# A nanobody against an Actinomyces iron chaperone

How does a binder grip a surface that mixes carboxylates, neutral polar groups and small nonpolar side chains? This site on an iron chaperone from Actinomyces offers all three, across helices and loops, and any polar group that gets buried needs a partner to replace the water it loses.

Target: MTTPIDDYLAGLGEADREALEQLRSTILVVIPGATERLAYNLPAFRVAGKVLARFAAYKDHLSYFPHSGTVLAGIEPGLLEGLDHASKGTLRFGVDTPLAPELVEALIRAKAREVGLDLAPSTS

Starting nanobody: QVQLQESGGGLVQAGGSLRLSCAVSGITFSRFDMYWYRQAPGKQRELVAIITSRGTPMYADSAKGRFTISRDNTKNTVYLQMDNLKPEDTAVYYCNAVRGRDRYWGQGTQVTVSS

Predicted structure:
Amino acid sequence: MTTPIDDYLAGLGEADREALEQLRSTILVVIPGATERLAYNLPAFRVAGKVLARFAAYKDHLSYFPHSGTVLAGIEPGLLEGLDHASKGTLRFGVDTPLAPELVEALIRAKAREVGLDLAPSTS
Amino acid sequence: QVQLQESGGGLVQAGGSLRLSCAVSGITFSRFDMYWYRQAPGKQRELVAIITSRGTPMYADSAKGRFTISRDNTKNTVYLQMDNLKPEDTAVYYCNAVRGRDRYWGQGTQVTVSS
């Protein structure tokens, strides 16, 4: 069975698809019960009605959407090293500069705290 | 030439243990994030565990409390210790090395857990 995110990823060039498949897998380790859907035609991961992760491919970059600058402010600065985060609503990355799994976890957990969800730890 | 060689699979009774190894050559191993995936017949491949280049482990729900991922950068090897095995853990287990665009897969090792 295919999901809307499967269809989105299938429409990408190979390098973008591979990078975002890896990101998707990491997101699902952190939030294994997430509902995968498109929101405004972009991949989104929902838990208890809240979107905790969202990403997109664009012509010349990939993006992860923290949904607020407060989420980014709560991230340990070393995890953001080398990433384009000039816009507090967007992290830009590329196939050569993927998001570290620790950063993906931190982003999701910070968003969960912001929206009042208590997630089970993925490291135990 | 990059090689990822899984070993340690086999047949084991439910409740038993196995330790998988993935020996890696042809890359700067310490800079790679290492992943274990598994694929049962008729199912999609699923991520089981991650150990990052920094040494941080992360586990899928199916693995938590039973599996331990670790790495030894002096031996260029990643491990998956699997305890309290269940028939549902029966699958081919693959290691995967990732750094940026550099992505490499092993050939897999069969794990079979009998009831």

Structures and binding changes here come from a prediction model, and none is measured in the lab. Numbering runs sequentially along each chain, without an antibody scheme, and residues are the binder's unless marked as the target's. Each step modifies the template, the best design so far, and is compared with it.

## Step 1

Q: T56 in CDR2 hydrogen-bonds to and rests against target E102. What does T56→H do?

A: The calculation favors it, and H56 enters the template. Histidine stays against target E102 but hydrogen-bonds to target E105, so its longer reach probably lets it engage both glutamates. Elsewhere, N96 gains a hydrogen bond to target Q22.

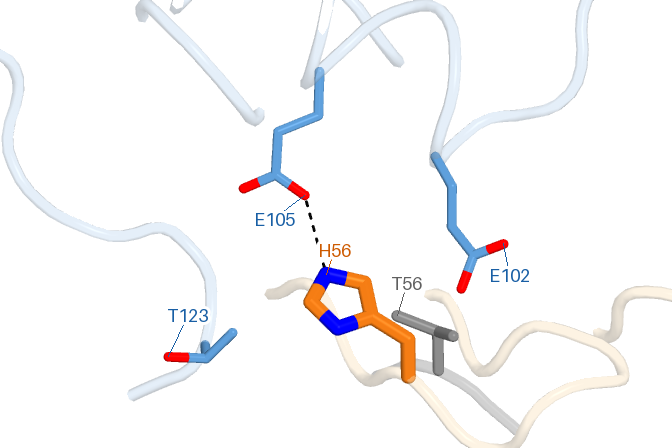
T56→H near target E102 and E105, with the old side chain gray, the new one orange and target residues blue. Each close-up shows one of several predicted models, with close polar atoms joined by dashes; only those that persist from model to model count as bonds in the text.

## Step 2

Q: F32 in CDR1 has no steady contact, while Y59 in CDR2 touches target T123 and bonds backbone to backbone with target S122. How do F32→T and Y59→V fare together?

A: The pair is favored, and both are carried forward. V59 keeps the backbone bond, which needs no particular side chain, and P57 takes over against target T123. T32 still has no steady contact. Neither substitution can be credited alone.

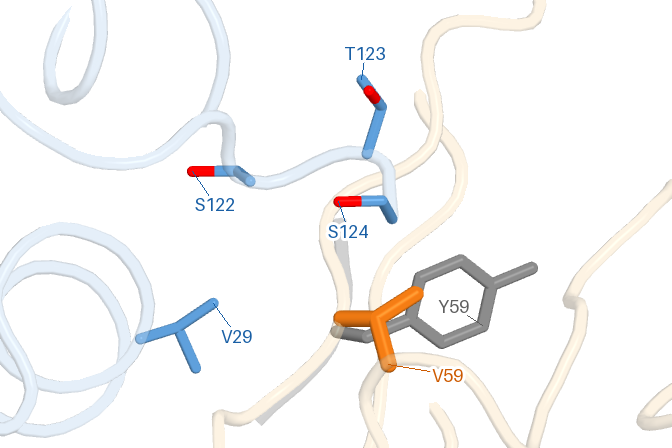
Y59→V near target S122, T123 and S124.

## Step 3

Q: D33 in CDR1 lies against target P101, and G100 in CDR3 only grazes target V95, D96 and P98. What follows from D33→I with G100→Y?

A: The calculation disfavors them, so the template stands. I33 still meets target P101, and Y100 gains no real contact for its bulk. Losing glycine's flexibility may matter, but either substitution could be responsible.

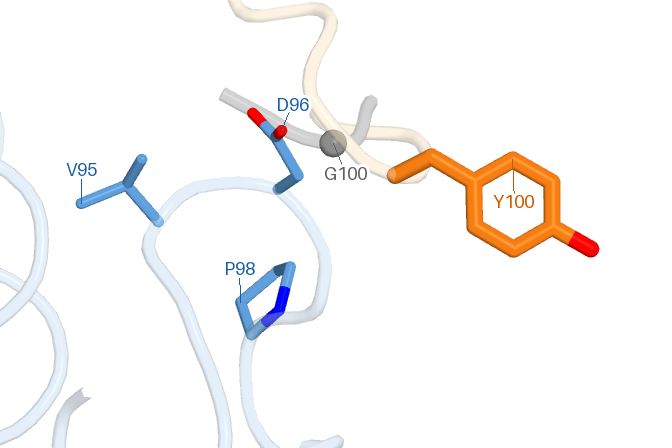
G100→Y near target V95, D96 and P98.

## Step 4

Q: M58 in CDR2 nestles against target P101, E105 and S122. What happens with M58→T?

A: It is strongly disfavored and is dropped. The model no longer places the binder with confidence, so there are no new contacts to read. Threonine, short, polar and branched near the backbone, is plausibly a poor fit for this space.

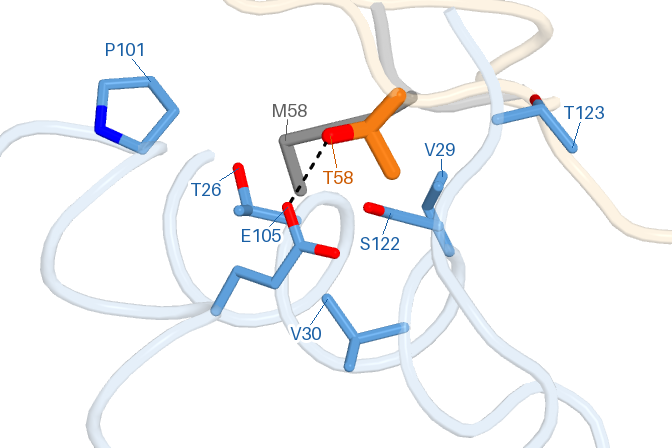
M58→T near target V29, P101, E105 and S122.

## Step 5

Q: R103 in CDR3 hydrogen-bonds to target Q22. Is R103→K an equivalent exchange?

A: The calculation disfavors lysine, and arginine stays. K103 only brushes target E18 and Q22, and the hydrogen bond is gone. Since the charge is unchanged, the reach and multiple donors of the guanidinium group are probably what count.

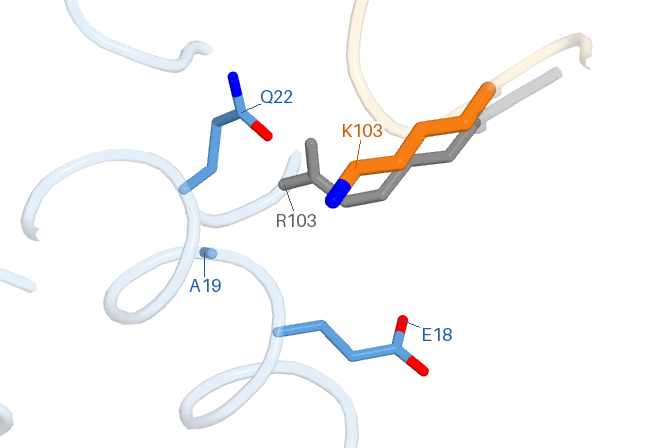
R103→K near target E18, A19 and Q22.

## Step 6

Q: H56 hydrogen-bonds to target E105. What does the reversal H56→T do in the current template?

A: Going back is disfavored, so histidine remains. T56 bonds to target E102 again, but the link to target E105 disappears, as does a salt bridge from R54 to target E76. As in step 1, reaching the second glutamate appears useful.

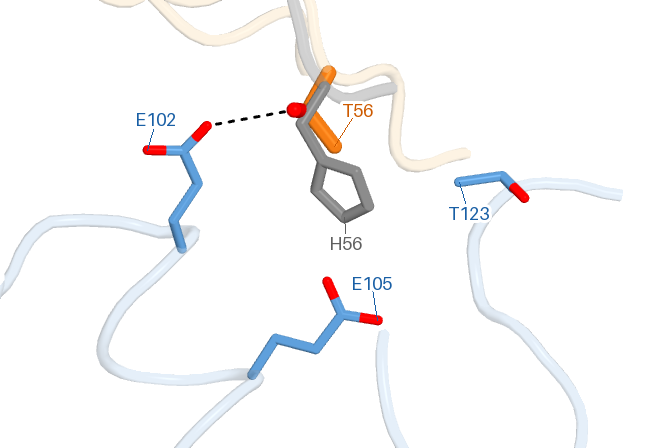
H56→T near target E102 and E105.

## Step 7

Q: In CDR2, I50 sits against target P101 and P57 against target T123. How are I50→Y and P57→E received?

A: They are heavily disfavored by the calculation, and neither is kept. No reliable binding arrangement emerges. Tyrosine might crowd the target's proline, or glutamate might loosen the loop and add negative charge near an acidic surface; this step cannot tell which.

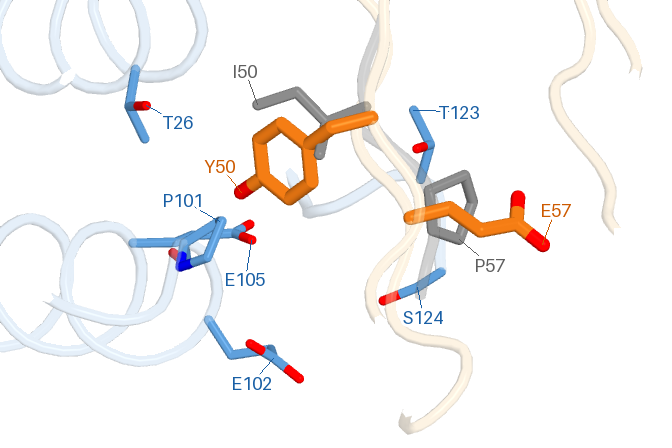
I50→Y and P57→E near target P101, E102, E105 and T123.

## Step 8

Q: Y35, by CDR1, contacts target Q22 and P101, and R103 hydrogen-bonds to that same glutamine. What comes of Y35→N with R103→K?

A: The calculation strongly disfavors the pair, and the template is unchanged. N35 has no steady contact, K103 hardly reaches the target, and V59 loses its backbone bond to target S122. The setback exceeds that of R103→K alone, suggesting that removing the ring adds a cost.

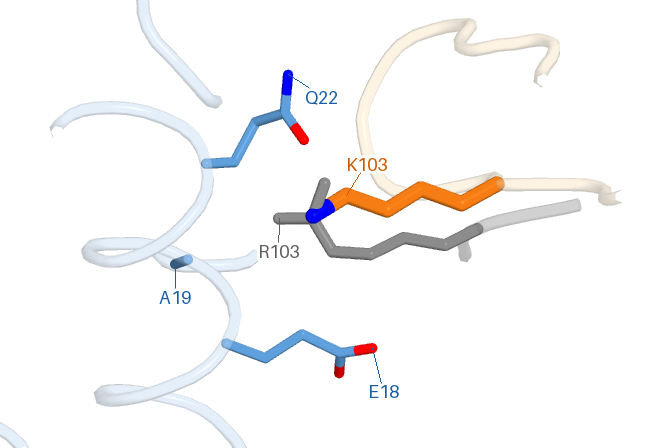
R103→K near target E18, A19 and Q22.

## Step 9

Q: S53 in CDR2 makes no steady contact with the target. What is the effect of S53→I?

A: It is favored by the calculation and joins the template. I53 makes no steady contact either, though neighboring T52 regains a hydrogen bond to target E102 and Y35 leaves target P101. That bond also returns in disfavored designs, so the contacts do not explain the gain. An effect on loop shape is one possibility.

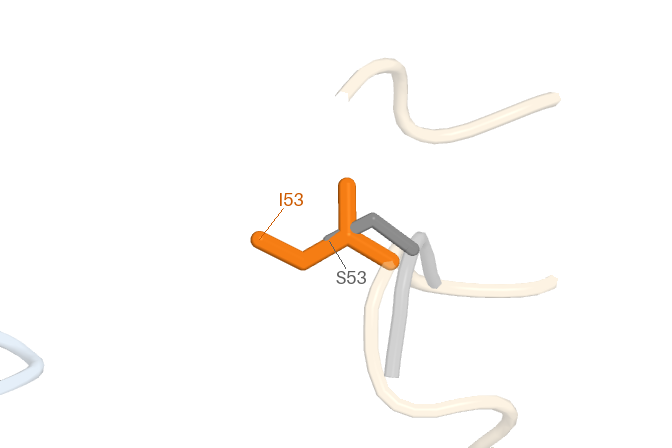
S53→I, with no target residue close enough to be drawn.

## Step 10

Q: Y35 now leans on target Q22. How does Y35→S fare?

A: Serine is disfavored, and tyrosine is retained. S35 has no steady contact, much like N35 earlier. A small polar side chain presumably cannot cover the glutamine as a broad ring does.

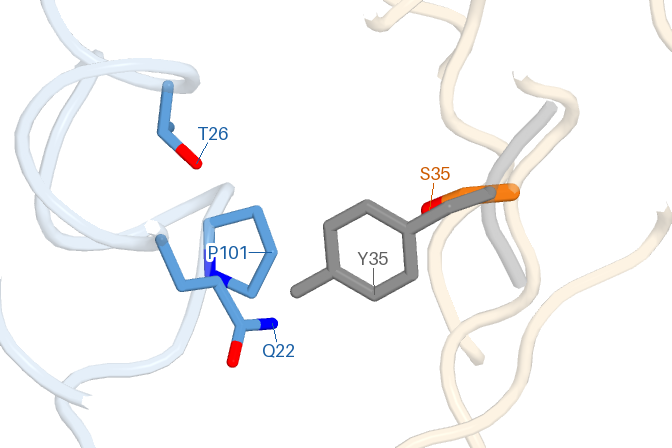
Y35→S near target Q22, T26 and P101.

## Step 11

Q: D33 contacts target P101, and V98 in CDR3 skims target Q22 and P98. What do D33→N and V98→F bring?

A: The calculation disfavors the combination, which is set aside. N33 keeps the proline contact and F98 now presses on target Q22, while T52 loses its bond to target E102. An added contact is evidently no guarantee of improvement, though the cost cannot be assigned to either substitution.

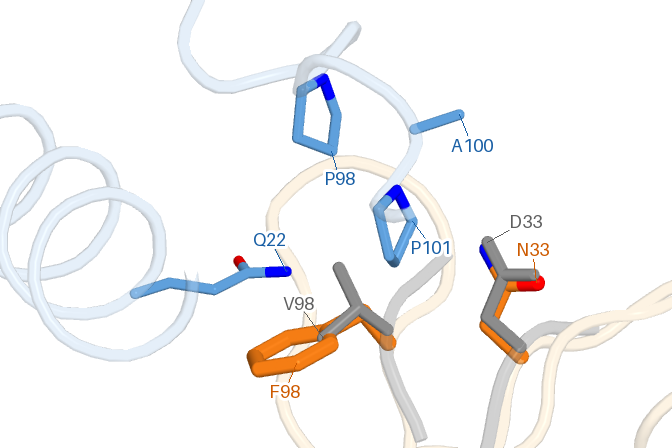
D33→N and V98→F near target Q22, P98 and P101.

## Step 12

Q: M58 touches target P101, E105 and S122. R101 in CDR3 lies along target V95 and D96, with a backbone bond to the valine and a salt bridge to the aspartate. What about M58→Y with R101→K?

A: This pair is strongly disfavored and goes no further. Y58 reaches target V29 and hydrogen-bonds to target E105, but H56 loses its own bond to that glutamate. K101 keeps the packing without the salt bridge or backbone bond. The links from R54 to target E76 and from V59 to target S122 also vanish. The ring may displace CDR2, the lysine may weaken CDR3's hold, or both.

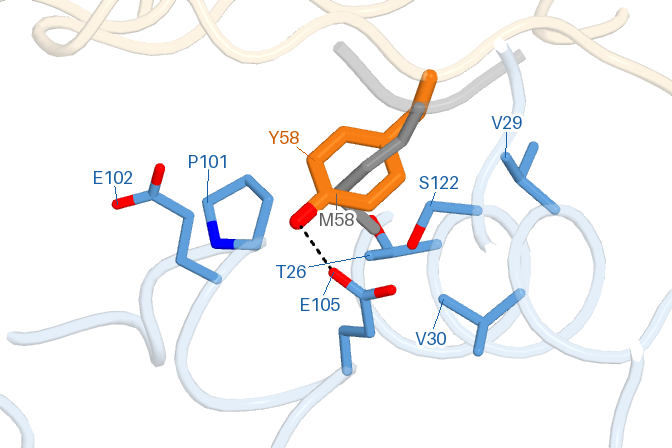
M58→Y near target V29, P101, E105 and S122.

## Step 13

Q: R54 in CDR2 forms salt bridges with target E76 and E102. What does R54→K change?

A: The calculation is essentially indifferent, so the template keeps arginine. K54 preserves both salt bridges and also rests against target E102. In contrast to position 103, a positive charge on a long side chain seems sufficient.

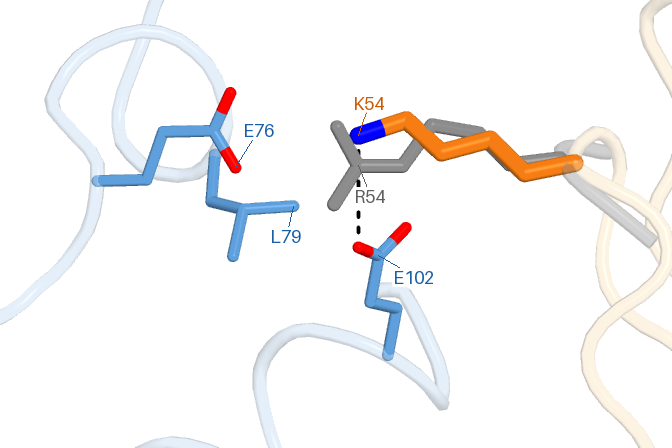
R54→K near target E76, L79 and E102.

## Step 14

Q: Y35 lies against target Q22. What is the result of Y35→F?

A: It is neither favored nor disfavored, and tyrosine stays. F35 covers target Q22 and touches target P101 too. Alongside the serine result, this suggests that the ring matters and the hydroxyl is dispensable.

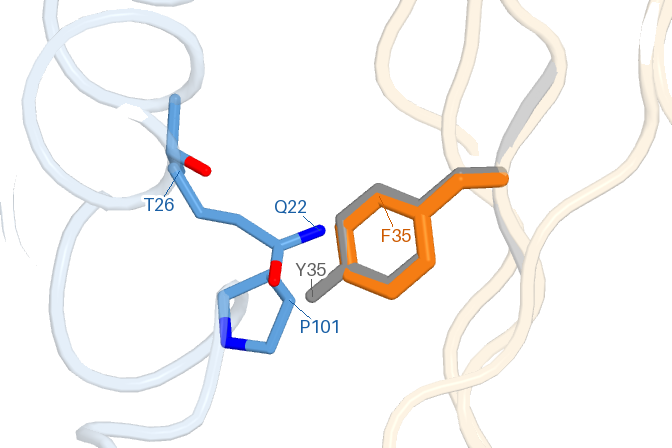
Y35→F near target Q22, T26 and P101.

## Step 15

Q: V98 has only glancing contact with target Q22 and P98. What does V98→I do?

A: The calculation rates it about even, and valine remains. I98 reaches target Q22, but Y35 loses its contact there. One contact apparently replaces another, with no net gain.

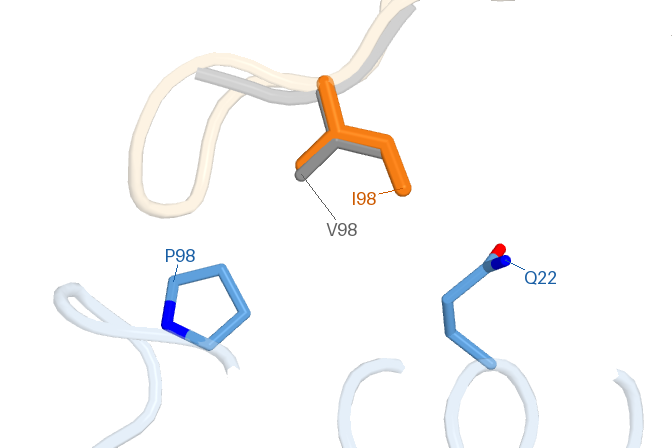
V98→I near target Q22 and P98.

## Step 16

Q: M58 fits against target P101, E105 and S122. How does M58→L compare?

A: The result is a draw, leaving methionine in place. L58 retains only the contact with target E105, so the other partners appear individually expendable. Leucine probably succeeds where threonine does not because it supplies similar nonpolar bulk to methionine.

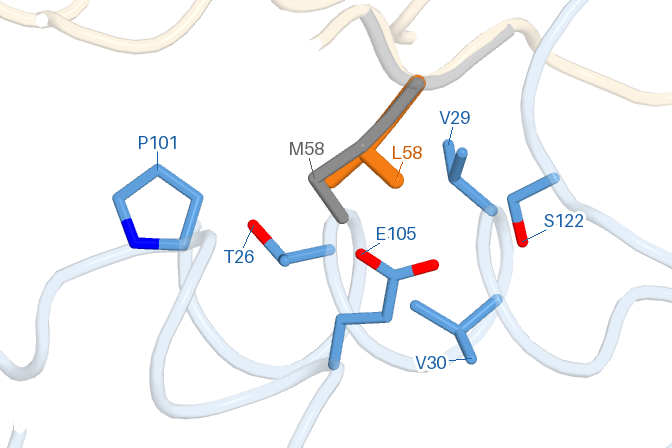
M58→L near target P101, E105 and S122.

## Step 17

Q: R54 pairs with target E76 and E102. What happens with R54→L?

A: Leucine is disfavored by the calculation and is discarded. L54 forms no salt bridge and scarcely meets target E102. Given that lysine is tolerated, the lost charge is the likely cause.

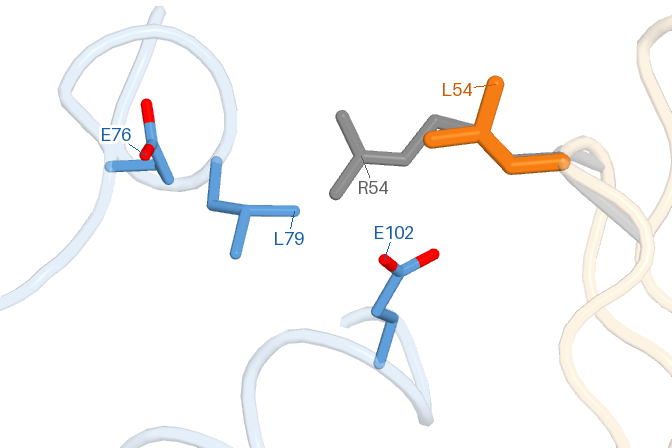
R54→L near target E76, L79 and E102.

## Step 18

Q: R54 bridges target E76 and E102, while R103 hydrogen-bonds to target Q22. What is the outcome of R54→Q with R103→L?

A: The calculation disfavors them sharply, and the template holds. The model cannot settle on a dependable complex. Both arginines have proved sensitive to replacement, so removing polar anchors from both loops plausibly compounds the damage, though their shares are unknown.

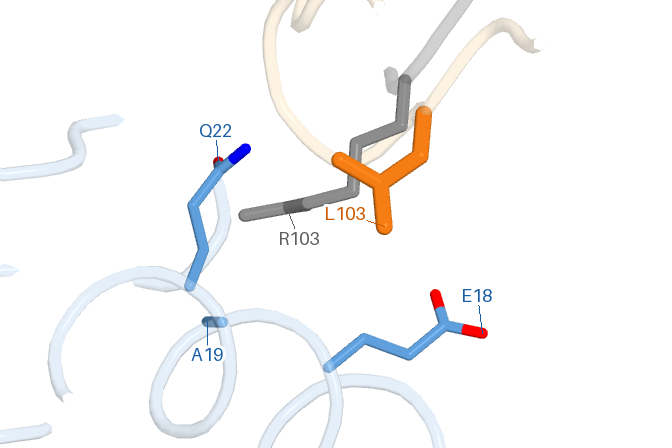
R103→L near target E18, A19 and Q22.

## The resulting design

The best design is the template from step 9, carrying F32→T, S53→I, T56→H and Y59→V. The calculation favors it by a wide margin over the start and models its interface confidently.

Final nanobody: QVQLQESGGGLVQAGGSLRLSCAVSGITFSRTDMYWYRQAPGKQRELVAIITIRGHPMVADSAKGRFTISRDNTKNTVYLQMDNLKPEDTAVYYCNAVRGRDRYWGQGTQVTVSS

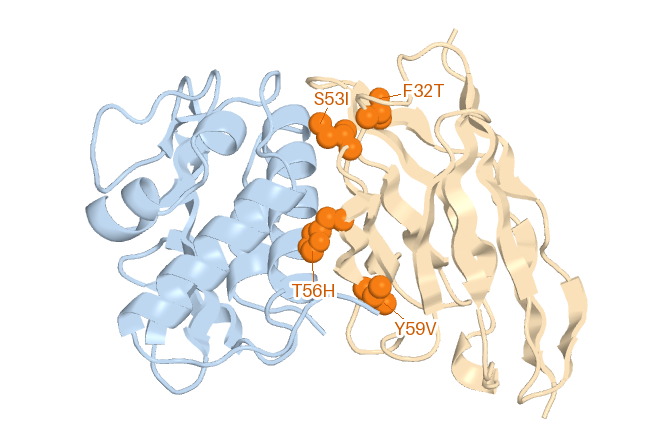
The whole final complex, with the target pale blue, the binder pale orange and side chains that differ from the start as orange spheres.

## What this target wants

In CDR2, the predictions favor arginine or lysine at 54, facing target E76 and E102, and histidine over threonine at 56, reaching target E105. Position 58 suits a sizeable aliphatic side chain such as methionine or leucine, while position 59 holds target S122 through its backbone. Isoleucine is preferred to serine at 53, for reasons that remain unclear.

Around target Q22, the predictions favor an aromatic ring at 35 and arginine at 103. I50 against target P101 and R101 at target V95 and D96 look worth keeping, although each is changed only as part of a pair.

They argue against small polar residues at 35 or 58, removing the charge at 54, and assuming that lysine can always replace arginine. Extra bulk at 98 or 100 shows no predicted benefit in the variants tried.